# A nanobody against a DUF4288 domain protein

The target was a DUF4288 domain-containing protein from Pseudomonadota, possibly a single domain of it: MALVYVTDIEYQADIKVFAVNERYQADLCFFEVDRDYKANTEAKWFFEDKDYKATVKIYWVEHEYQADLKVFRVTQEHLAGWQKSHRLITRLGKYTY

The starting binder was a 123-residue nanobody (VHH): QVQLVETGGGLVQAGGSLRLSCAASGSSVRSKTMGWFRQAPGKEREFVATINRSGSRTYYADSVKGRFTISRDNGKNMVYLQMHSLKPEDTAIYYCAARFGLISTRPERYDYWGQGTQVTVSS

A model of the two together, with the target as the first chain:
Amino acid sequence: MALVYVTDIEYQADIKVFAVNERYQADLCFFEVDRDYKANTEAKWFFEDKDYKATVKIYWVEHEYQADLKVFRVTQEHLAGWQKSHRLITRLGKYTY
Amino acid sequence: QVQLVETGGGLVQAGGSLRLSCAASGSSVRSKTMGWFRQAPGKEREFVATINRSGSRTYYADSVKGRFTISRDNGKNMVYLQMHSLKPEDTAIYYCAARFGLISTRPERYDYWGQGTQVTVSS
């Protein structure tokens, strides 16, 4: 489940994220959902307004070299998913320490 | 799923004021960088103003700086463009747009777009 909180403060973020212009450049293609219960995979993102409700806190970066994760927004749910092996697989959803 | 709907356009005399509103549905504007763009007949869509998620940072095209103010009300899921001292060259269709990522002045960087609202400034 990906409940995503976006922070404006870099040190508060769990991961730094860059939005790429083309699908083939992405590590992850995400689909925005309008309700938290629809965010039932790591690739279906609900943007949470409160940090304590989020499964992951992200910070948008200006350049690809600054990012931990490169993402591309898709407009169809079935197109969402990890595009390649990545060290952050399973890290965007609910997990325990 | 996401819809952006602009309102508040119309006909106004030069030197007048208008306030454009952008209502979002299907997505929270709170999570997004928001912008206003405009397109006059026969011209390319041009940047007007942008505002980051919190509203703490704004950036304006030089042509509107000091006359236009972008703002947001995240609780109401709304974005606004307050326009003062309007000139005939401000005549255009005005578009609300949303972006995943940081502030950008480039229209191709924006992910969601409204249908636009006409602003006409008579001399």
């Amino acid at each position: 489940m990906a409940l995503v909180y976006v922070t404006d403060i870099e040190y508060q973020a769990d991961i730094k994220v860059f939005a790429v212009n083309e699908r083939y450049q992405a590590d992850l293609c995400f689909f925005e959902v309008d309700r938290d219960y629809k965010a039932n995979t790591e690739a279906k993102w609900f943007f949470e307004d409160k940090d304590y409700k989020a499964t992951v806190k992200i910070y948008w970066v200006e350049h690809e070299y600054q990012a931990d994760l490169k993402v591309f927004r898709v407009t169809q749910e079935h197109l969402a998913g990890w595009q390649k092996s990545h060290r952050l697989i399973t890290r965007l959803g609910k997990y325990t320490y | 799923q996401v819809q952006l709907v602009e309102t508040g356009g119309g006909l106004v005399q030069a030197g007048g004021s208008l306030r454009l509103s952008c209502a979002a549905s299907g997505s929270s504007v709170r999570s997004k960088t928001m912008g206003w763009f405009r397109q006059a007949p026969g011209k390319e869509r041009e940047f007007v103003a942008t505002i980051n998620r919190s509203g703490s940072r704004t950036y304006y095209a030089d042509s509107v700086k000091g006359r236009f103010t972008i703002s947001r009300d995240n609780g109401k899921n709304m974005v606004y463009l307050q326009m003062h001292s309007l000139k005939p060259e401000d005549t255009a269709i005005y578009y609300c747009a949303a972006r995943f990522g940081l502030i950008s002045t480039r229209p191709e960087r924006y992910d969601y777009w409204g249908q636009g609202t006409q602003v006409t400034v008579s001399s």

The site spanned several strands and loops of the target. Its aromatic residues F30, F47 and W60 met the binder's F100, and around them lay the target's acidic D8, E32, D49 and E62 and its basic R73. All three of the binder's complementarity-determining loops (CDRs) made contact. Numbering is sequential along each chain, with no antibody scheme applied.

All structures and binding effects here were computed, and none has been tested experimentally. Each step was built on the best design so far, the baseline, and compared with it.

## CDR3 and its neighbours on the aromatic patch

Step 1 introduced S54L/R109Y/Y112F, and the predicted verdict was a large impairment. The variant could not be placed reliably on the target. In the baseline, binder R109 had hydrogen-bonded to target N21, and Y112 to target E32, while S54 only grazed target D8. Phenylalanine lacks the hydroxyl for the E32 bond, but the loss could not be assigned to any one change.

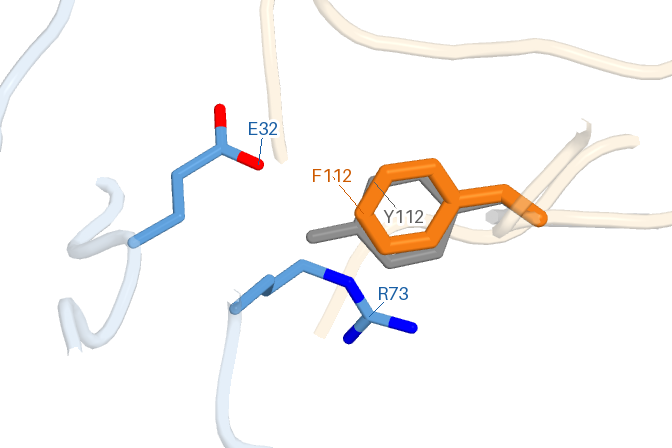
Y112F laid onto the earlier pose beside target E32 and R73, with the old side chain gray, the new one orange and target residues blue. In every panel, a dashed line is a polar contact in that particular model; the description keeps to bonds found in a majority of the models.

Following N52G/S56G/L102G/R109N in step 2, predicted binding was sharply reduced, with no dependable pose. Binder L102 had rested on target W60, V61 and E62, a surface that glycine cannot cover. N52 and S56 had held no steady contact, though glycines there may have loosened CDR2.

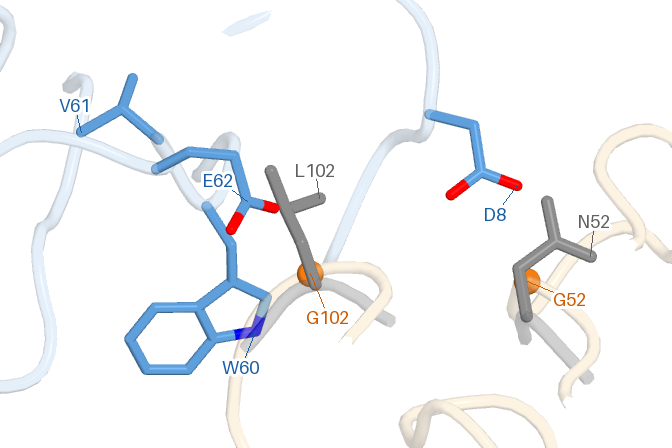
L102G and N52G with target D8, W60, V61 and E62.

Step 3, S27Q/S31F/Y112K, was computed to be far worse than the baseline and gave no credible complex. Binder S27 and Y112 had both hydrogen-bonded to target E32, and S31 had sat against target F47. A phenyl ring may have been too large for the serine's place.

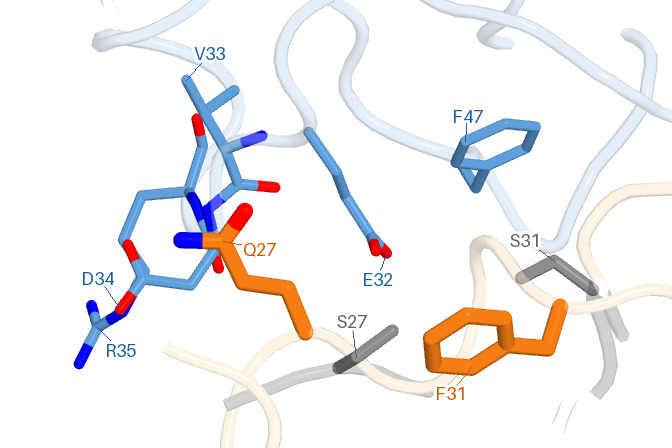
S27Q and S31F laid onto the earlier pose, with target E32, V33, D34, R35 and F47.

Carrying S31D/S54M/F100W in step 4, the binder was predicted to bind far more weakly, and its placement was uncertain. Binder F100 had lain among target F30, E32, F47, W60 and R73. Tryptophan might have overfilled that space, and aspartate at 31 would have put a charge against the F47 ring.

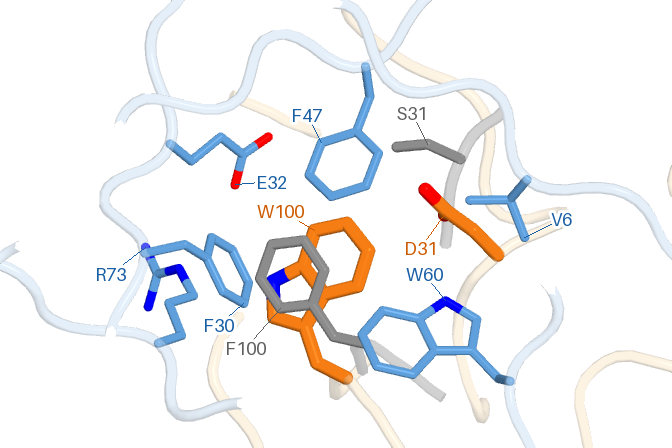
F100W and S31D with target V6, F30, E32, F47, W60 and R73.

With N52D/F100P/G101A in step 5, the forecast was a severe impairment, again without a trustworthy pose. Proline removed the binder's ring at 100, and alanine replaced a glycine that had just brushed target W60. Together they probably also restricted the CDR3 backbone.

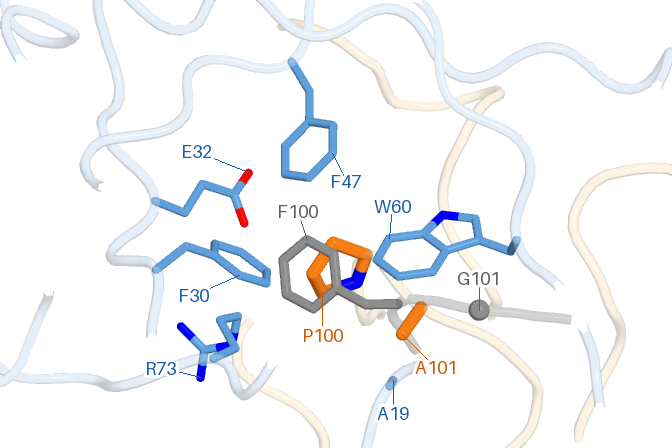
F100P and G101A with target A19, F30, E32, F47, W60 and R73.

## The polar rim and CDR2

After G26K/K32V/R53M/D111L in step 6, modelled binding fell steeply and no convincing arrangement emerged. Binder K32, R53 and D111 had formed salt bridges with target E32, D8 and R73, respectively. Their nonpolar replacements could not pair with those charges, but this step could not show which pairing mattered.

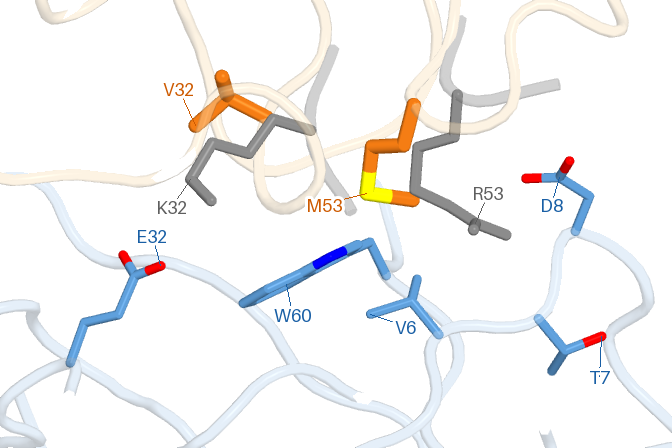
R53M and K32V with target V6, T7, D8, E32 and W60.

Step 7, S31G alone, ranked below the baseline in predicted binding. Serine had packed against target F47, whereas glycine only skimmed V6, F47 and W60. Binder F100 also lost its contact with target E32, and D111 its salt bridge to target R73. The small side chain apparently helped seat the wider interface.

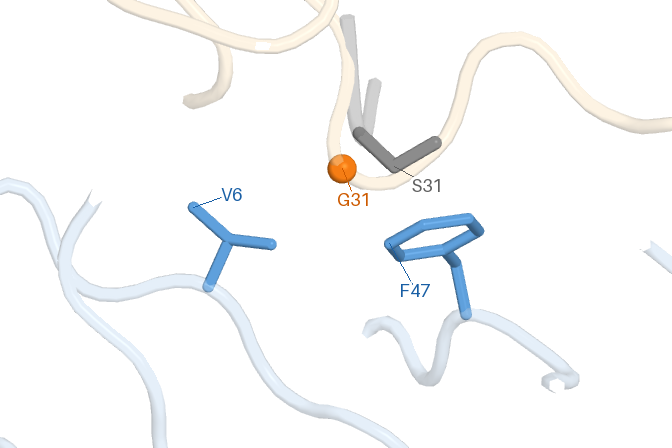
S31G with target V6 and F47.

Carrying R53Q in step 8, the binder was expected to bind better, and this became the baseline. Arginine had packed on target V6, hydrogen-bonded to its backbone and formed a salt bridge with D8. Glutamine kept only the packing, so its own contacts did not explain the gain. The shorter side chain may have let its neighbours settle: in the new baseline, binder S56 bonded to target D8, and R30 to the V6 backbone.

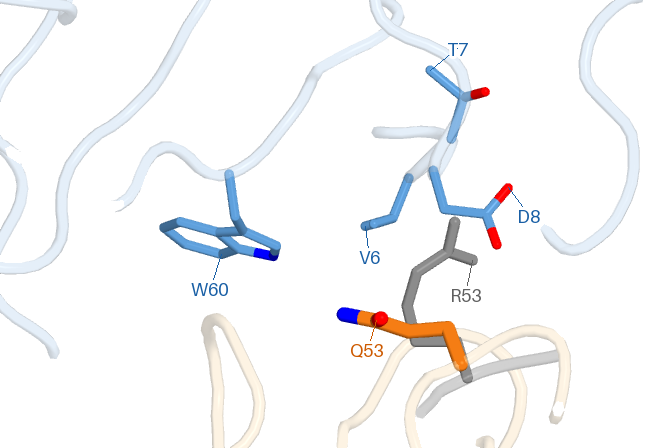
R53Q with target V6, T7, D8 and W60.

For R30L/F100Y/L102P/Y112D in step 9, the computed verdict was a large impairment. Binder Y100 and P102 kept their predecessors' contacts, and Y100 added a hydrogen bond to target E32. The losses lay around them. L30 gave up arginine's hold on target Y5, V6 and D49, while D112 lost the E32 bond and hardly reached target R73. The salt bridge from binder K32 to target E32 also went, so the damage may have come from the rim.

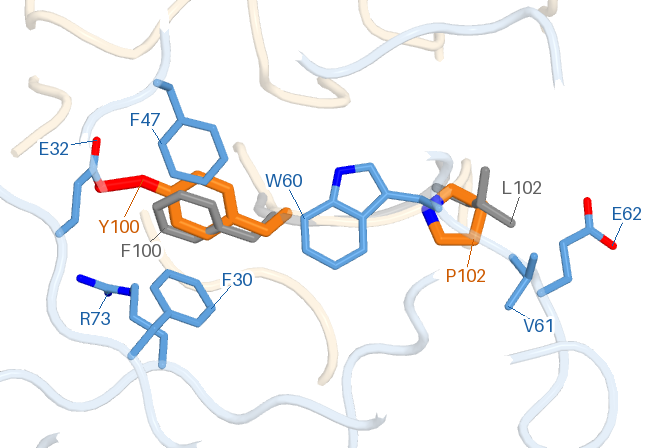
F100Y and L102P with target F30, E32, F47, W60, V61, E62 and R73.

Following Q53R/S56G/L102G in step 10, predicted binding was greatly reduced. Binder R53 regained its salt bridge with target D8, but G56 lost serine's bond to that residue, and G102 no longer engaged target W60, V61 or E62. The restored charge pair did not appear to make up for the stripped side chains.

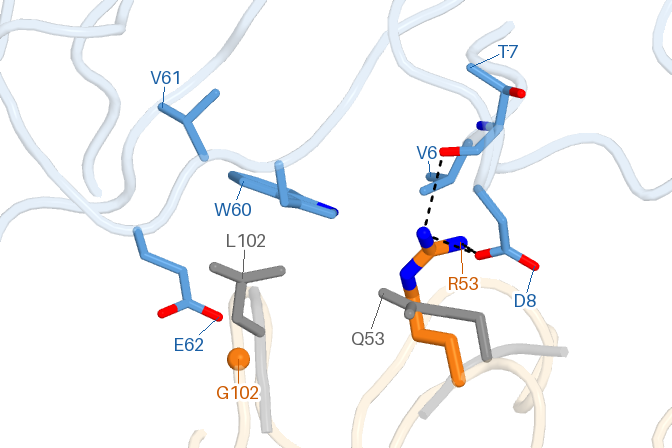
Q53R and L102G with target V6, T7, D8, W60, V61 and E62.

## CDR3 from target R73 to E62

Step 11, D111T alone, came out far worse than the baseline in the prediction. Aspartate had held target R73 through a salt bridge, packing and a backbone hydrogen bond, whereas threonine made no steady contact. The pose shifted, with binder G26 reaching R73 and R30 leaving target Y5 and V6 for F47. This suggested that the carboxylate helped fix the binder's orientation.

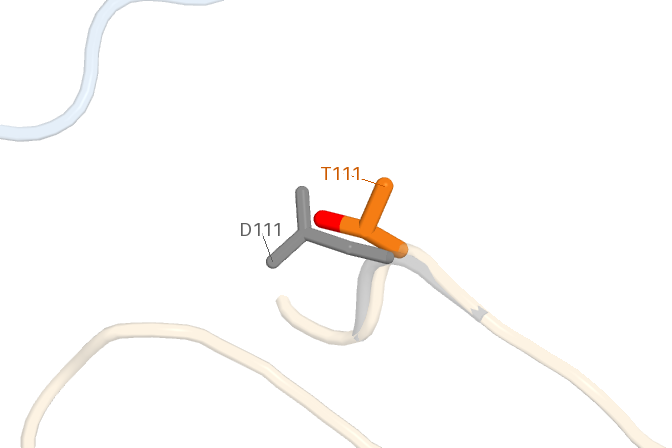
D111T, with the old binder laid onto the new pose and no target residue close enough to draw.

Carrying L102Y/I103E/R109Y/Y112L in step 12, the binder was predicted to bind better, and all four changes entered the baseline. Binder Y102 covered target W60, V61 and E62 as leucine had. Y109 packed against target N21 and hydrogen-bonded to it, where arginine by then barely reached. Position 103 stayed clear of the target, and L112 gave up tyrosine's contacts with target E32 and R73. The broad tyrosine rings plausibly outweighed that loss and some lost CDR1 contacts, although neither was tested alone.

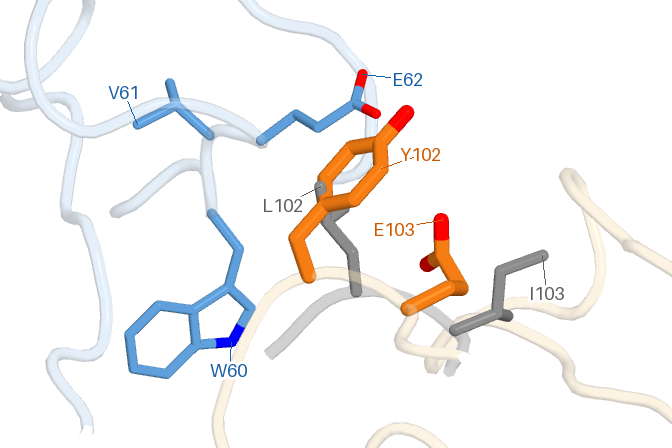
L102Y and I103E with target W60, V61 and E62.

When step 13 introduced F100Y/G101V/Y102R, the predicted result was a large impairment. Binder R102 formed a salt bridge with target E62 but left W60 and V61. Y100 hydrogen-bonded to target E32 and W60 yet stopped packing on W60, which V101 now touched instead. Binder Y109 also lost target N21. The new polar bonds seemed a poor exchange for the earlier coverage of W60.

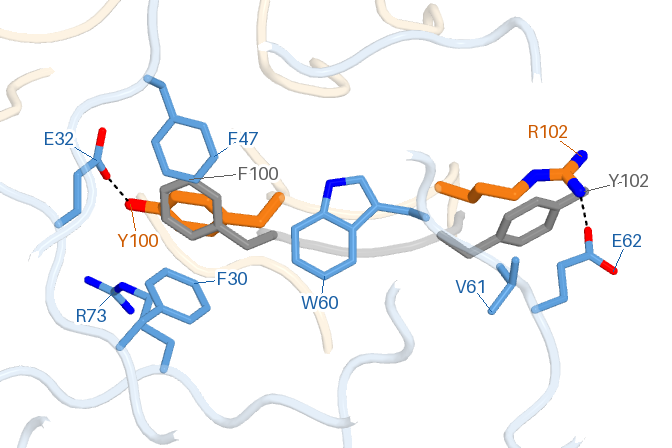
F100Y and Y102R with target F30, E32, F47, W60, V61, E62 and R73.

## CDR1 and the centre of the site

Following K32Q/M34F/S104T in step 14, computed binding was enhanced, and these changes were carried forward. None of the new side chains touched the target steadily, and binder Q32 gave up lysine's salt bridge with target E32. Elsewhere, binder S27 gained contacts with target E32 and D34, and R99 bonded to the backbone of target A19, although Y109 lost its hydrogen bond to target N21. The benefit was presumably indirect, perhaps through how the loops were supported.

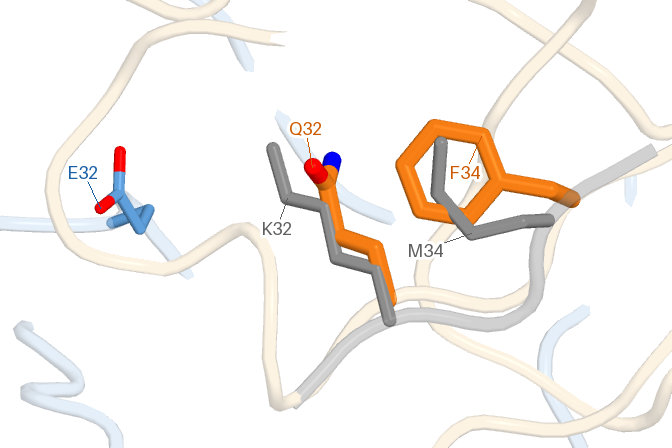
K32Q and M34F with target E32.

Against that baseline, step 15, S28W/R57H/R99Y, was predicted to be far worse. Binder S28 had hydrogen-bonded to target E32 and packed on both E32 and F47, whereas tryptophan kept only the E32 packing. Y99 traded the target's A19 backbone for N21, and H57 reached target E62. The pose shifted and binder Q53 left target V6, possibly because the new rings did not fit the old arrangement.

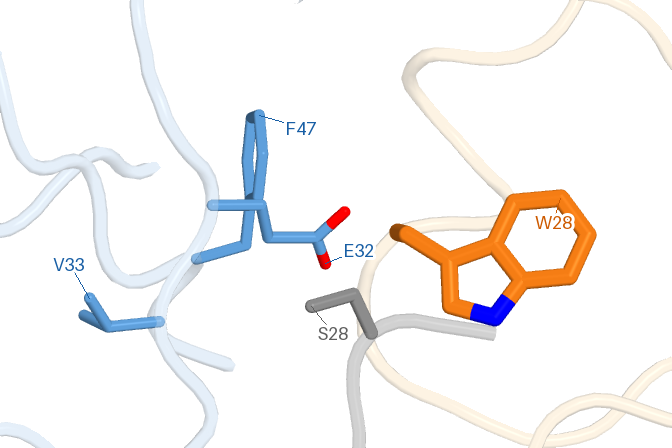
S28W with target E32, V33 and F47.

Carrying only F100L in step 16, the binder was expected to bind less well. Leucine still touched target F30, F47, W60 and R73 but missed E32, and binder S27 lost its bond to E32 too. Hydrophobicity alone seemed insufficient, and the flat phenyl ring probably filled the space better.

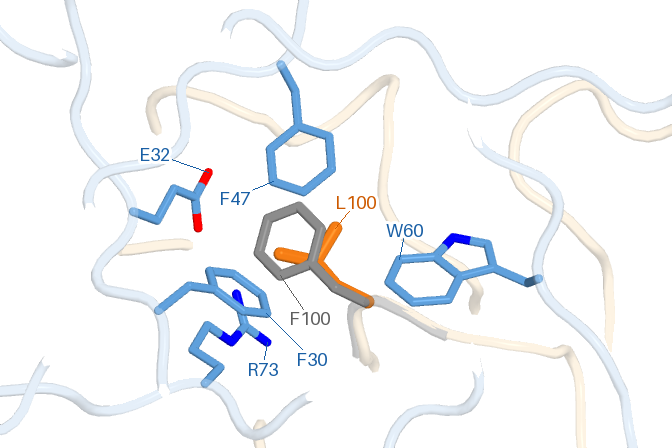
F100L with target F30, E32, F47, W60 and R73.

With S31G/R99N/F100I in step 17, the modelled verdict was a severe impairment. Binder I100 reached target A19 but lost E32 and F47. G31 scarcely met F47, and N99 dropped the bond to the A19 backbone. Binder S28 also left F47, and this thinner packing around the target's ring may have contributed.

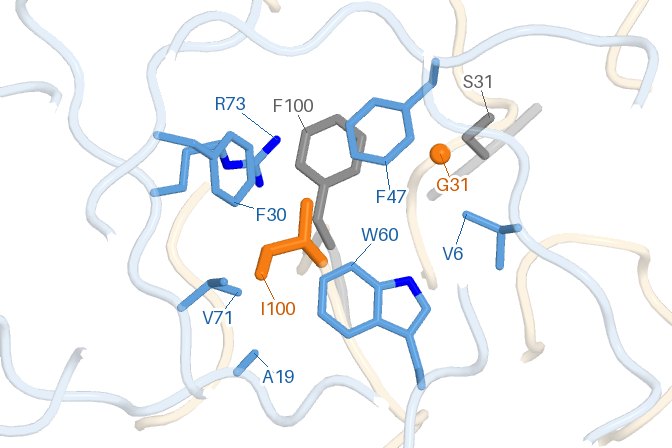
F100I and S31G with target V6, A19, F30, F47, W60, V71 and R73.

Following S31E/N52Y/R99K in step 18, predicted binding was strongly reduced. Binder E31 packed on target V6 and F47, placing a charge against nonpolar surface, and K99 lost the bond to target A19. Y52 lost asparagine's hydrogen bond to target D8, and those from binder S54 and S56 went as well. The ring may have disrupted the small polar cluster in CDR2.

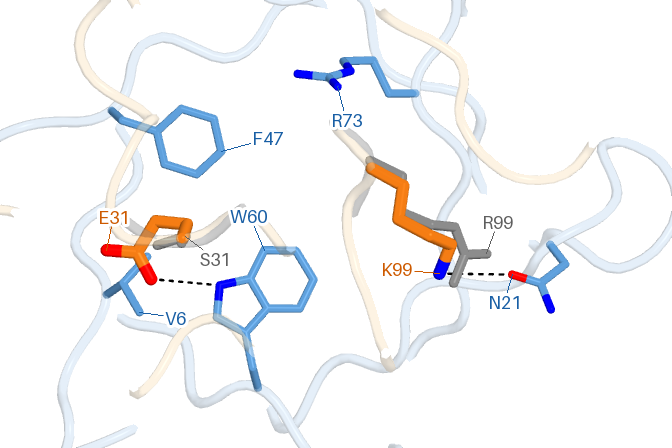
S31E and R99K, with the old binder laid onto the new pose beside target V6, N21, F47, W60 and R73.

## The interface as a whole

The best design was that of step 14, combining R53Q, L102Y/I103E/R109Y/Y112L and K32Q/M34F/S104T. It was predicted to bind far better than the start, with a confidently modelled interface.

Its sequence was: QVQLVETGGGLVQAGGSLRLSCAASGSSVRSQTFGWFRQAPGKEREFVATINQSGSRTYYADSVKGRFTISRDNGKNMVYLQMHSLKPEDTAIYYCAARFGYETTRPEYYDLWGQGTQVTVSS

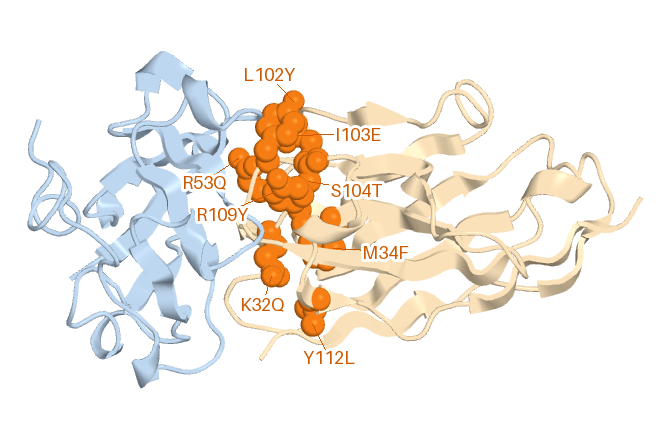
The final complex, with the target pale blue, the binder pale orange and side chains that differ from the start as orange spheres.

The predictions favored a binder with phenylalanine at 100 among target F30, F47 and W60, serine at 31 against target F47, and aspartate at 111 paired with target R73. Single changes supported each of these. Tyrosines at 102, over target W60, V61 and E62, and at 109, over target F18, V20 and N21, extended the contact, though they were gained as part of a group.

Toward the target's acidic rim, the models favored neutral hydrogen-bonding side chains on the binder: S27 and S28 at E32, and N52, Q53, S54 and S56 around D8. Binder R99 added a bond to the target's A19 backbone.

The predictions argued against shrinking binder positions 31 or 100, or removing the charge at 111. Less directly, they disfavored glycine at 102 and bulky residues among the small polar ones of CDR1 and CDR2. A salt bridge was no guarantee of gain, since those from binder positions 32 and 53 were both given up as predicted binding improved.